The target is a DUF2218 domain-containing protein.

Target sequence: MPQAHAEVRTERAQRYLKQLASHLGERCEITEETDSTRITLPQDRATGHCLLTPRAETLTLHAEADTADDLASVQDVIGRHLERFGERDGLTVAWSAEQPQQ

Starting minibinder: PDLKEILDDENASFEEKYNALKELYDLIKNSEDEEELLKEFDLMDEYVIQLPEEQGWSKEAIKEKQREFEKEFPDFKRKKAEIIKRD

Backbone model:
Amino acid sequence: MPQAHAEVRTERAQRYLKQLASHLGERCEITEETDSTRITLPQDRATGHCLLTPRAETLTLHAEADTADDLASVQDVIGRHLERFGERDGLTVAWSAEQPQQ
Amino acid sequence: PDLKEILDDENASFEEKYNALKELYDLIKNSEDEEELLKEFDLMDEYVIQLPEEQGWSKEAIKEKQREFEKEFPDFKRKKAEIIKRD
């Protein structure tokens, strides 16, 4: 299954997560899990989701999708929204295919 | 002075930042550059909603400020909704 990971350095992980969920919640399914929020893209855009886990100094992103094209759509939607929200903080999202330990 | 410099000023009051956001929106509201408008919407969420929540404002006080903005710019709510749906 195509997947990608990112560690976004920020002390505002909860703020950005709330902003992202609020902004995308009209079109995407937002599912709360124990320590994470899952954002699932609408089926007419892609078959994929991103799981977001806030930490004290990072926001951990895990994107999964059925195809590489769908994965690119998940990465684009999540990444460009986060980078726009965090532009003044210099926030960047760098996706990697390797899953970070822990 | 740059309106965005007011937003970054730690000594600027809420009202000063709110007025700077209104002035910027008034300047760009008819722009065809939707990215510029999206950035303005993001700043409004941060400074009119999220920051006041962190500072202990009630939900009612925050909603009242949003209604004031919408009264001054009657098409704001509709235009924001349309642009966000395309984002």

All structures and binding outcomes here are computed predictions, not measurements.

Does M44->Y/L51->I in the binder improve binding to the target?

Yes, predicted binding improves, and this variant becomes the current lead. The starting design cannot be placed reliably on the target, whereas this one can. Both replacements lie in helix 3, where I51 just grazes the target's R15 and Y44 makes no consistent contact. Such slight contact does not explain the gain, and neither replacement can be credited alone.

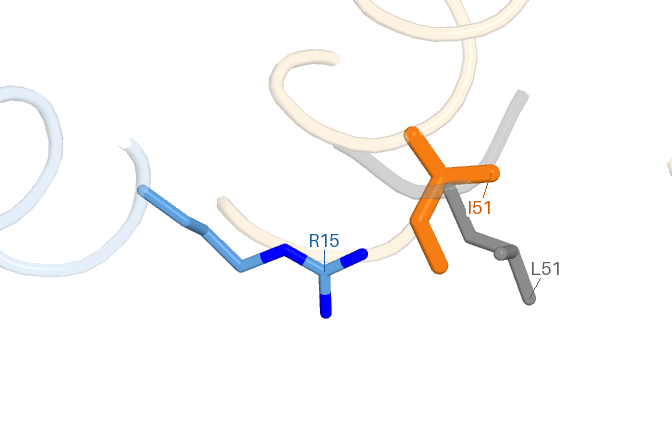
The binder's L51->I beside target R15, with the old side chain in gray, the new one in orange and the target residue in blue. Here and below, any dashes link polar atoms that lie close in one sampled model; the discussion ignores those that don't recur across predictions.

Would E54->K/D87->G disrupt binding?

Yes, modelled binding is badly disrupted, and the variant is dropped. In the current lead, E54 in helix 3 forms a salt bridge with target R15. The binder's last residue, D87, hydrogen-bonds to target H23 and H81 and forms salt bridges with target R80 and R84. Reversing one charge and removing the other side chain probably suits these arginines poorly, and the variant has no dependable binding mode.

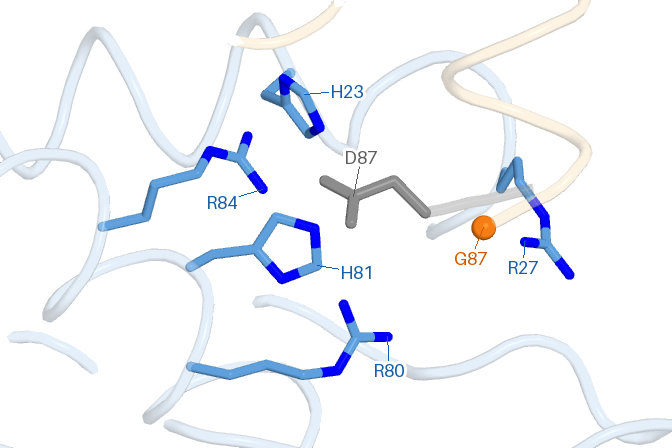
D87->G, with the variant overlaid on the earlier design's pose, among target H23, R27, R80, H81 and R84.

Does the L38->E/K85->R variant outperform the current lead?

No, it is predicted to underperform by a wide margin, so the lead stands. The binder's L38, in helix 3, lightly brushes target H23 and R84, while its K85, in helix 5, rests against target R27 and makes a backbone hydrogen bond to it. The variant's placement is too uncertain to show new contacts, and either replacement could be responsible.

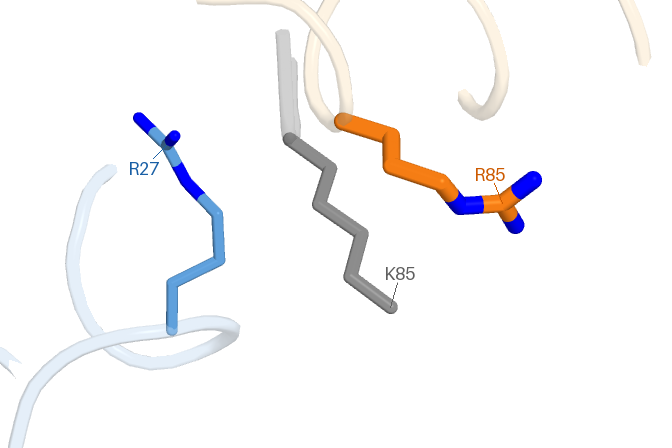
The binder's K85->R next to target R27.

Which word fits the predicted binding of E53->W/K85->R: stronger or weaker?

Weaker, and the pair is not kept. The binder's E53, in helix 3, only skims target K18. Tryptophan trades its negative charge for a bulky ring, while arginine preserves the positive charge beside target R27. No clear docking emerges, and although arginine appears in both this variant and the previous one, neither isolates its effect.

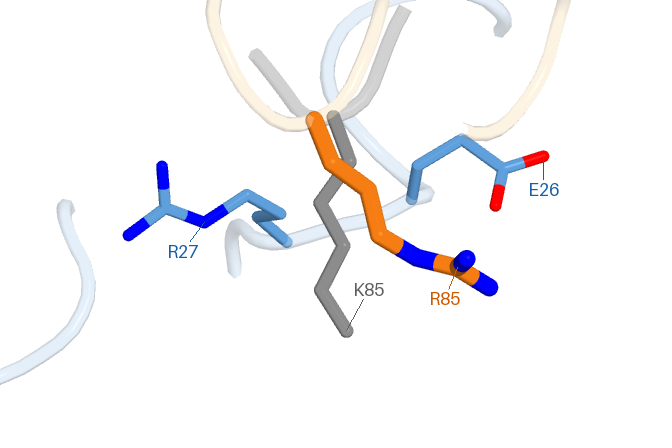
The binder's K85->R with target E26 and R27.

Weaker or stronger: the binder with D42->V/D87->Q?

Much weaker in the prediction, leaving the current lead in place. The binder's D42, in helix 3, lies against target R84 and F85 and forms a salt bridge with that arginine. Its D87 pairs with the same arginine and with target R80. Valine and glutamine are both neutral, so the loss of charge pairing may be why the variant finds no settled position.

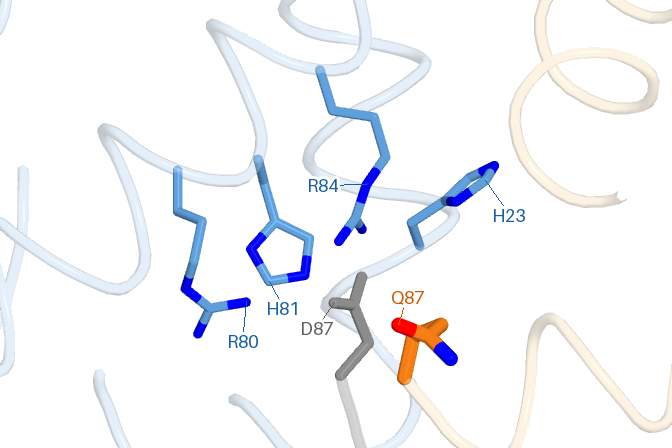
The binder's D87->Q among target H23, H81, R80 and R84.

True or false: compared with the current lead, E53->W alone changes binding very little?

False; computed binding deteriorates, and the variant is set aside. This replacement is enough to make the docking uncertain, so the earlier E53->W/K85->R result need not reflect any harm from arginine. The glutamate's faint contact with target K18 does little to explain the drop.

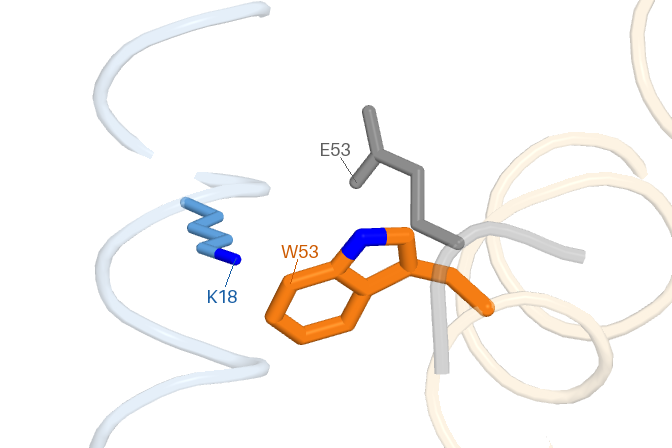
The binder's E53->W beside target K18.

Does D42->M/K85->H improve binding?

No, it makes predicted binding far worse, and the current lead stays. Methionine cannot reproduce the salt bridge from binder D42 to target R84, and histidine puts a shorter, mostly neutral side chain where lysine lay against target R27. The variant has no reliable fit. A second setback involving position 42 suggests that its acid matters, though each came with another replacement.

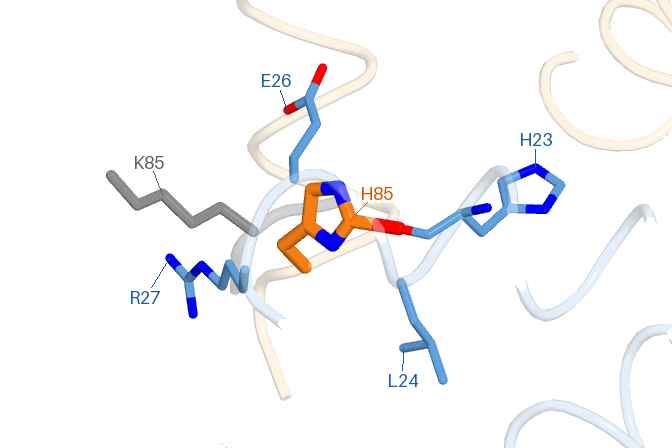
The binder's K85->H with target H23, L24, E26 and R27.

Would L38->T/E54->Y disrupt binding?

Yes, severe disruption is predicted, and neither replacement is retained. Threonine shortens a binder side chain that only just reaches target H23 and R84, and tyrosine removes the charge that pairs with target R15. Losing the salt bridge seems the likelier cause, in keeping with the E54->K variant, but the replacements are not separated and the resulting complex is too uncertain to interpret.

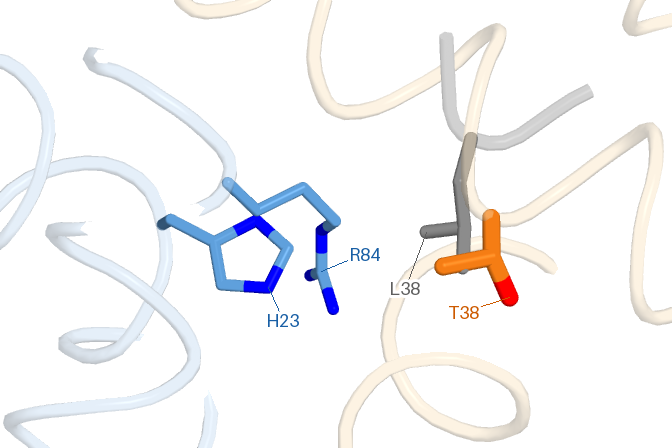
The binder's L38->T near target H23 and R84.

Does the Q50->V/E53->W variant outperform the current lead?

Yes, it outperforms in the model and takes over as the lead. In helix 3, Q50 lay against target R15 alone, whereas V50 nestles against target R15, K18 and Q19. W53 now rests on target K18, which the glutamate hardly reached. Elsewhere, binder K85 stops packing against target R27.

Arginine and lysine have long hydrocarbon stems that can support nonpolar neighbors. Since tryptophan alone was unfavorable, its value evidently depends on context: valine, about one helical turn away, may let the two settle onto those stems together.

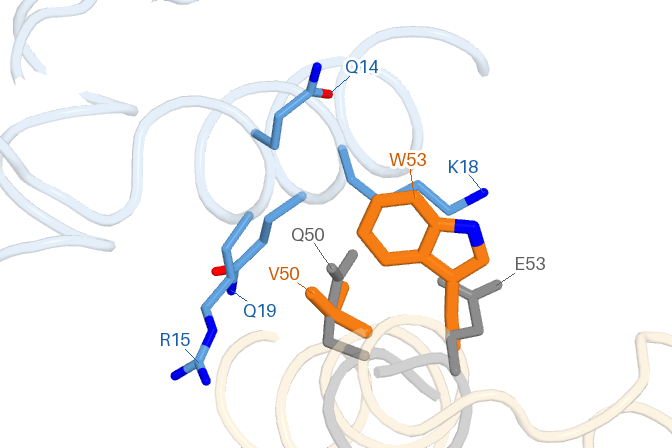
The binder's Q50->V/E53->W with target Q14, R15, K18 and Q19.

Is stronger or weaker the word for the binding of E46->D/I84->S?

Weaker, by a large predicted margin, so the current lead is unchanged. The binder's E46, in helix 3, forms a salt bridge with target R88, and its I84, in helix 5, sits against target H23 and E26. Aspartate keeps the charge with less reach, and serine gives up most of the nonpolar surface. Either could explain why this variant lacks a well-defined position on the target.

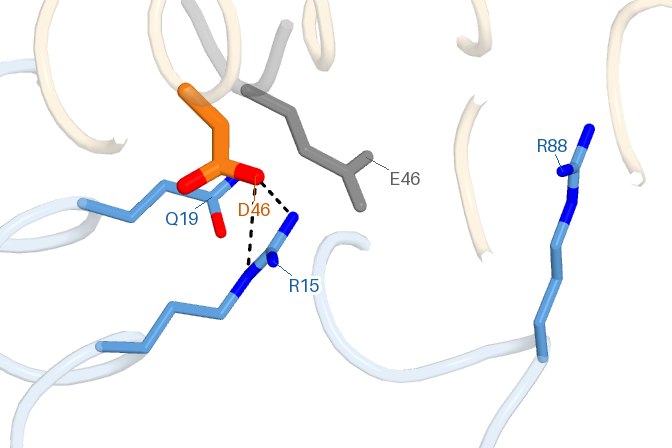
The binder's E46->D with target R15, Q19 and R88.

Weaker or stronger: the binder with D9->N/E40->F?

Stronger, as modelled, and both replacements are carried forward. Binder position 9 is in a loop and position 40 is in helix 3, and neither holds a lasting contact with the target before or after. Direct contacts therefore leave the gain unexplained, though it shows that some of the binder's acids are dispensable.

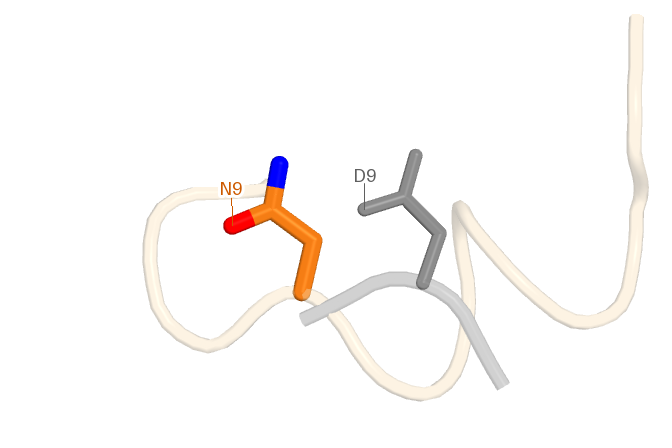
The binder's D9->N, with no target residue close enough to draw.

True or false: D2->N/K85->R binds much like the current lead?

False; predicted binding improves, making this the new lead. Binder position 2, in a loop, has no regular target contact with either side chain. The binder's R85 keeps the backbone hydrogen bond to target R27, and it also leans on target E26 and hydrogen-bonds to that residue's backbone. Arginine's reach and extra hydrogen-bond donors may help here. However, it is not tested alone and appeared in two unfavorable pairs earlier, so any benefit may depend on the surrounding sequence.

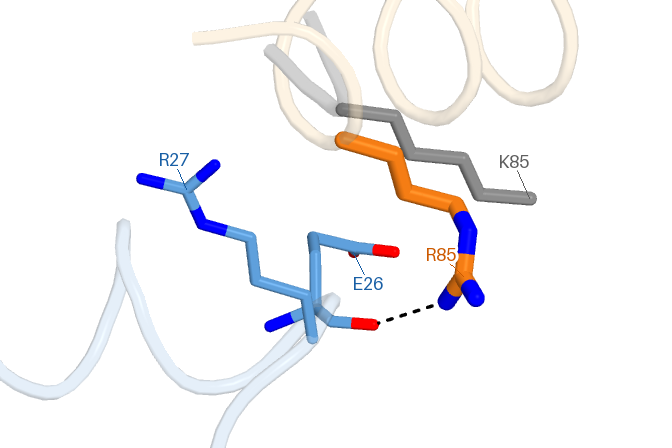
The binder's K85->R alongside target E26 and R27.

Does I51->Y improve binding?

No, it makes computed binding worse, so isoleucine stays. In the current lead, I51 presses against target R15, while tyrosine holds no stable contact. Binder E46 gains a salt bridge with target R15, but binder D42 loses its backbone hydrogen bond to target Q19, and binder R85 no longer packs against target E26. The larger ring may fit poorly here and shift the wider interface.

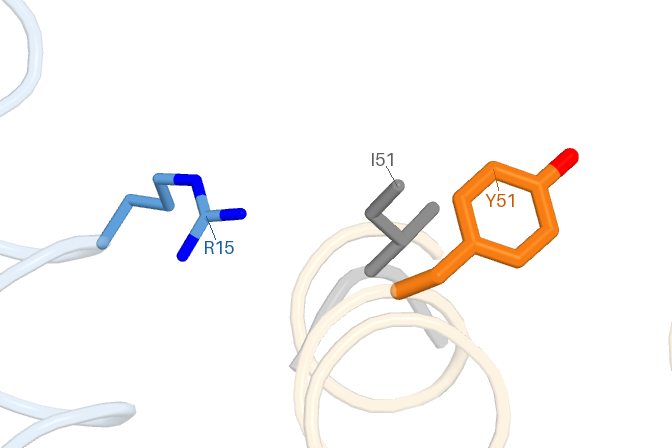
The binder's I51->Y beside target R15.

Would Y47->A disrupt binding?

No, it enhances predicted binding, and alanine joins the current lead. The binder's Y47, in helix 3, makes only glancing contact with target R88, and A47 has no persistent partner. A salt bridge appears between the binder's loop residue E10 and target R12, while binder R85 loses its packing against target E26. Removing a bulky, little-used ring may allow the binder to settle with that loop closer to the target.

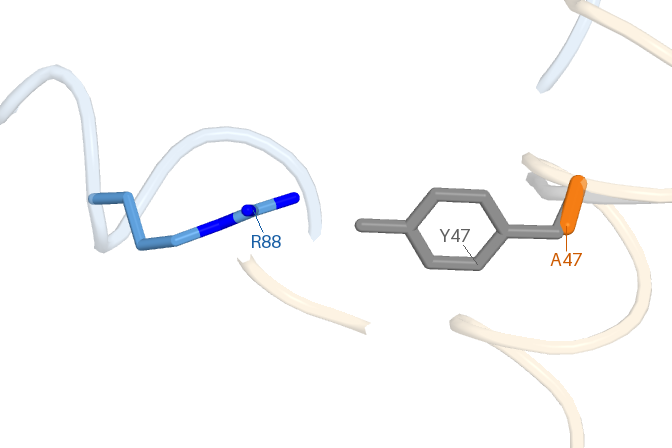
The binder's Y47->A near target R88.

Does the V50->L/I84->T variant outperform the current lead?

No, it is expected to underperform and is discarded. Both positions keep their partners: L50 meets target R15, K18 and Q19, and T84 meets target H23 and E26. Some contacts appear elsewhere, including a salt bridge from binder E46 to target R15, but backbone hydrogen bonds from binder D42 to target Q19 and from binder D87 to target R27 disappear. Leucine's extra bulk or threonine's smaller, more polar surface may spoil the fit.

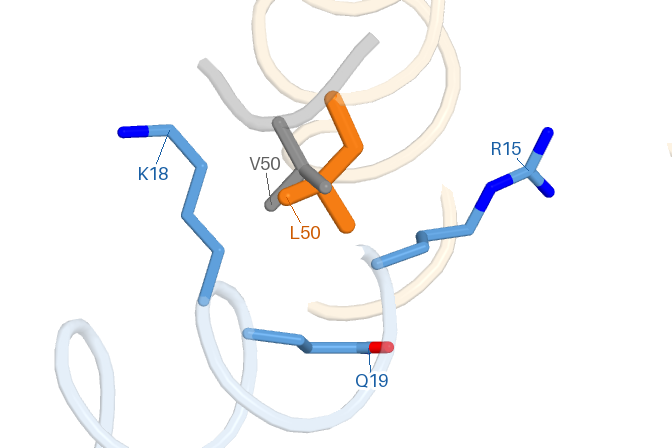
The binder's V50->L with target R15, K18 and Q19.

Which describes the binding of the E10->D variant: stronger or weaker?

Neither; the predictions are about equal, and the current lead keeps E10. Aspartate preserves the salt bridge with target R12, and binder D8 picks up packing against target R88. Both partners in that salt bridge sit in loops, whose flexibility may accommodate the shorter acid.

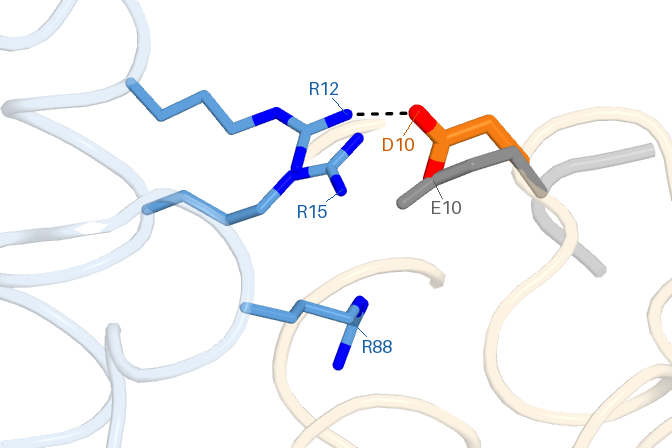
The binder's E10->D with target R12, R15 and R88.

Weaker or stronger: the binder with D42->N/W53->E?

Far weaker by prediction, so the variant is not adopted. N42 retains the backbone hydrogen bond to target Q19 and the packing against target F85, but loses the salt bridge with target R84. E53 forms a salt bridge with target K18 in place of tryptophan's packing, and binder V50 loses touch with target K18 and Q19. Binder D87 also gives up its backbone hydrogen bond to target R27.

New salt bridges from binder E35, K39 and E46 to target R84, E87 and R15, respectively, do not make up the difference. The result fits a need for charge at position 42, for joint packing by V50 and W53, or for both.

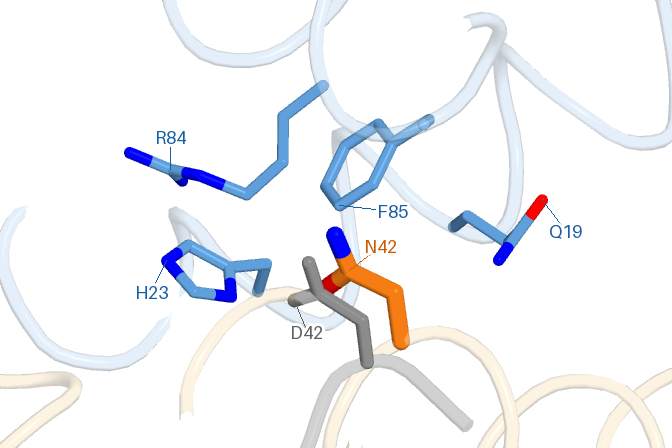
The binder's D42->N among target Q19, H23, R84 and F85.

The best design overall is the lead established by Y47->A. It carries D2->N/D9->N/E40->F/M44->Y/Y47->A/Q50->V/L51->I/E53->W/K85->R, has a confidently modelled interface, and is predicted to bind far better than the starting design.

Final sequence: PNLKEILDNENASFEEKYNALKELYDLIKNSEDEEELLKFFDLYDEAVIVIPWEQGWSKEAIKEKQREFEKEFPDFKRKKAEIIRRD

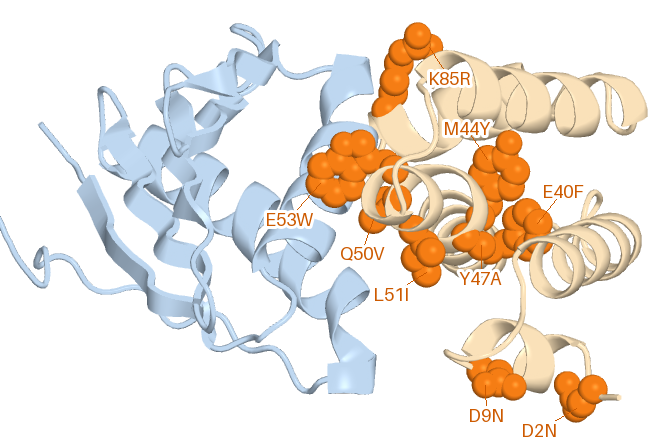
The whole final complex, with the target in pale blue, the binder in pale orange and the side chains that differ from the start as orange spheres.

What does this target want from a binder?

The predictions favor acids placed to meet its arginines. Binder D42 pairs with target R84, E54 with target R15, D8 and E46 with target R88, and E10 with target R12, where aspartate serves about as well. The binder's terminal D87 engages target R80 and R84 along with target H23 and H81.

They also favor close nonpolar packing: compact, branched V50 and I51 against target R15, W53 against target K18 when V50 accompanies it, and I84 against target H23 and E26. Alanine is preferred to tyrosine at binder position 47. Arginine is acceptable at binder position 85, though its lasting contact is a backbone hydrogen bond to target R27.

The predictions argue against tyrosine at binder position 51 and against W53 alongside Q50. They also discourage removing the acids at binder positions 42, 54 and 87, shortening E46, enlarging V50 or making I84 small and polar, although that evidence comes only from paired replacements. Extra salt bridges elsewhere do not guarantee better predicted binding when established pairings and packing are lost.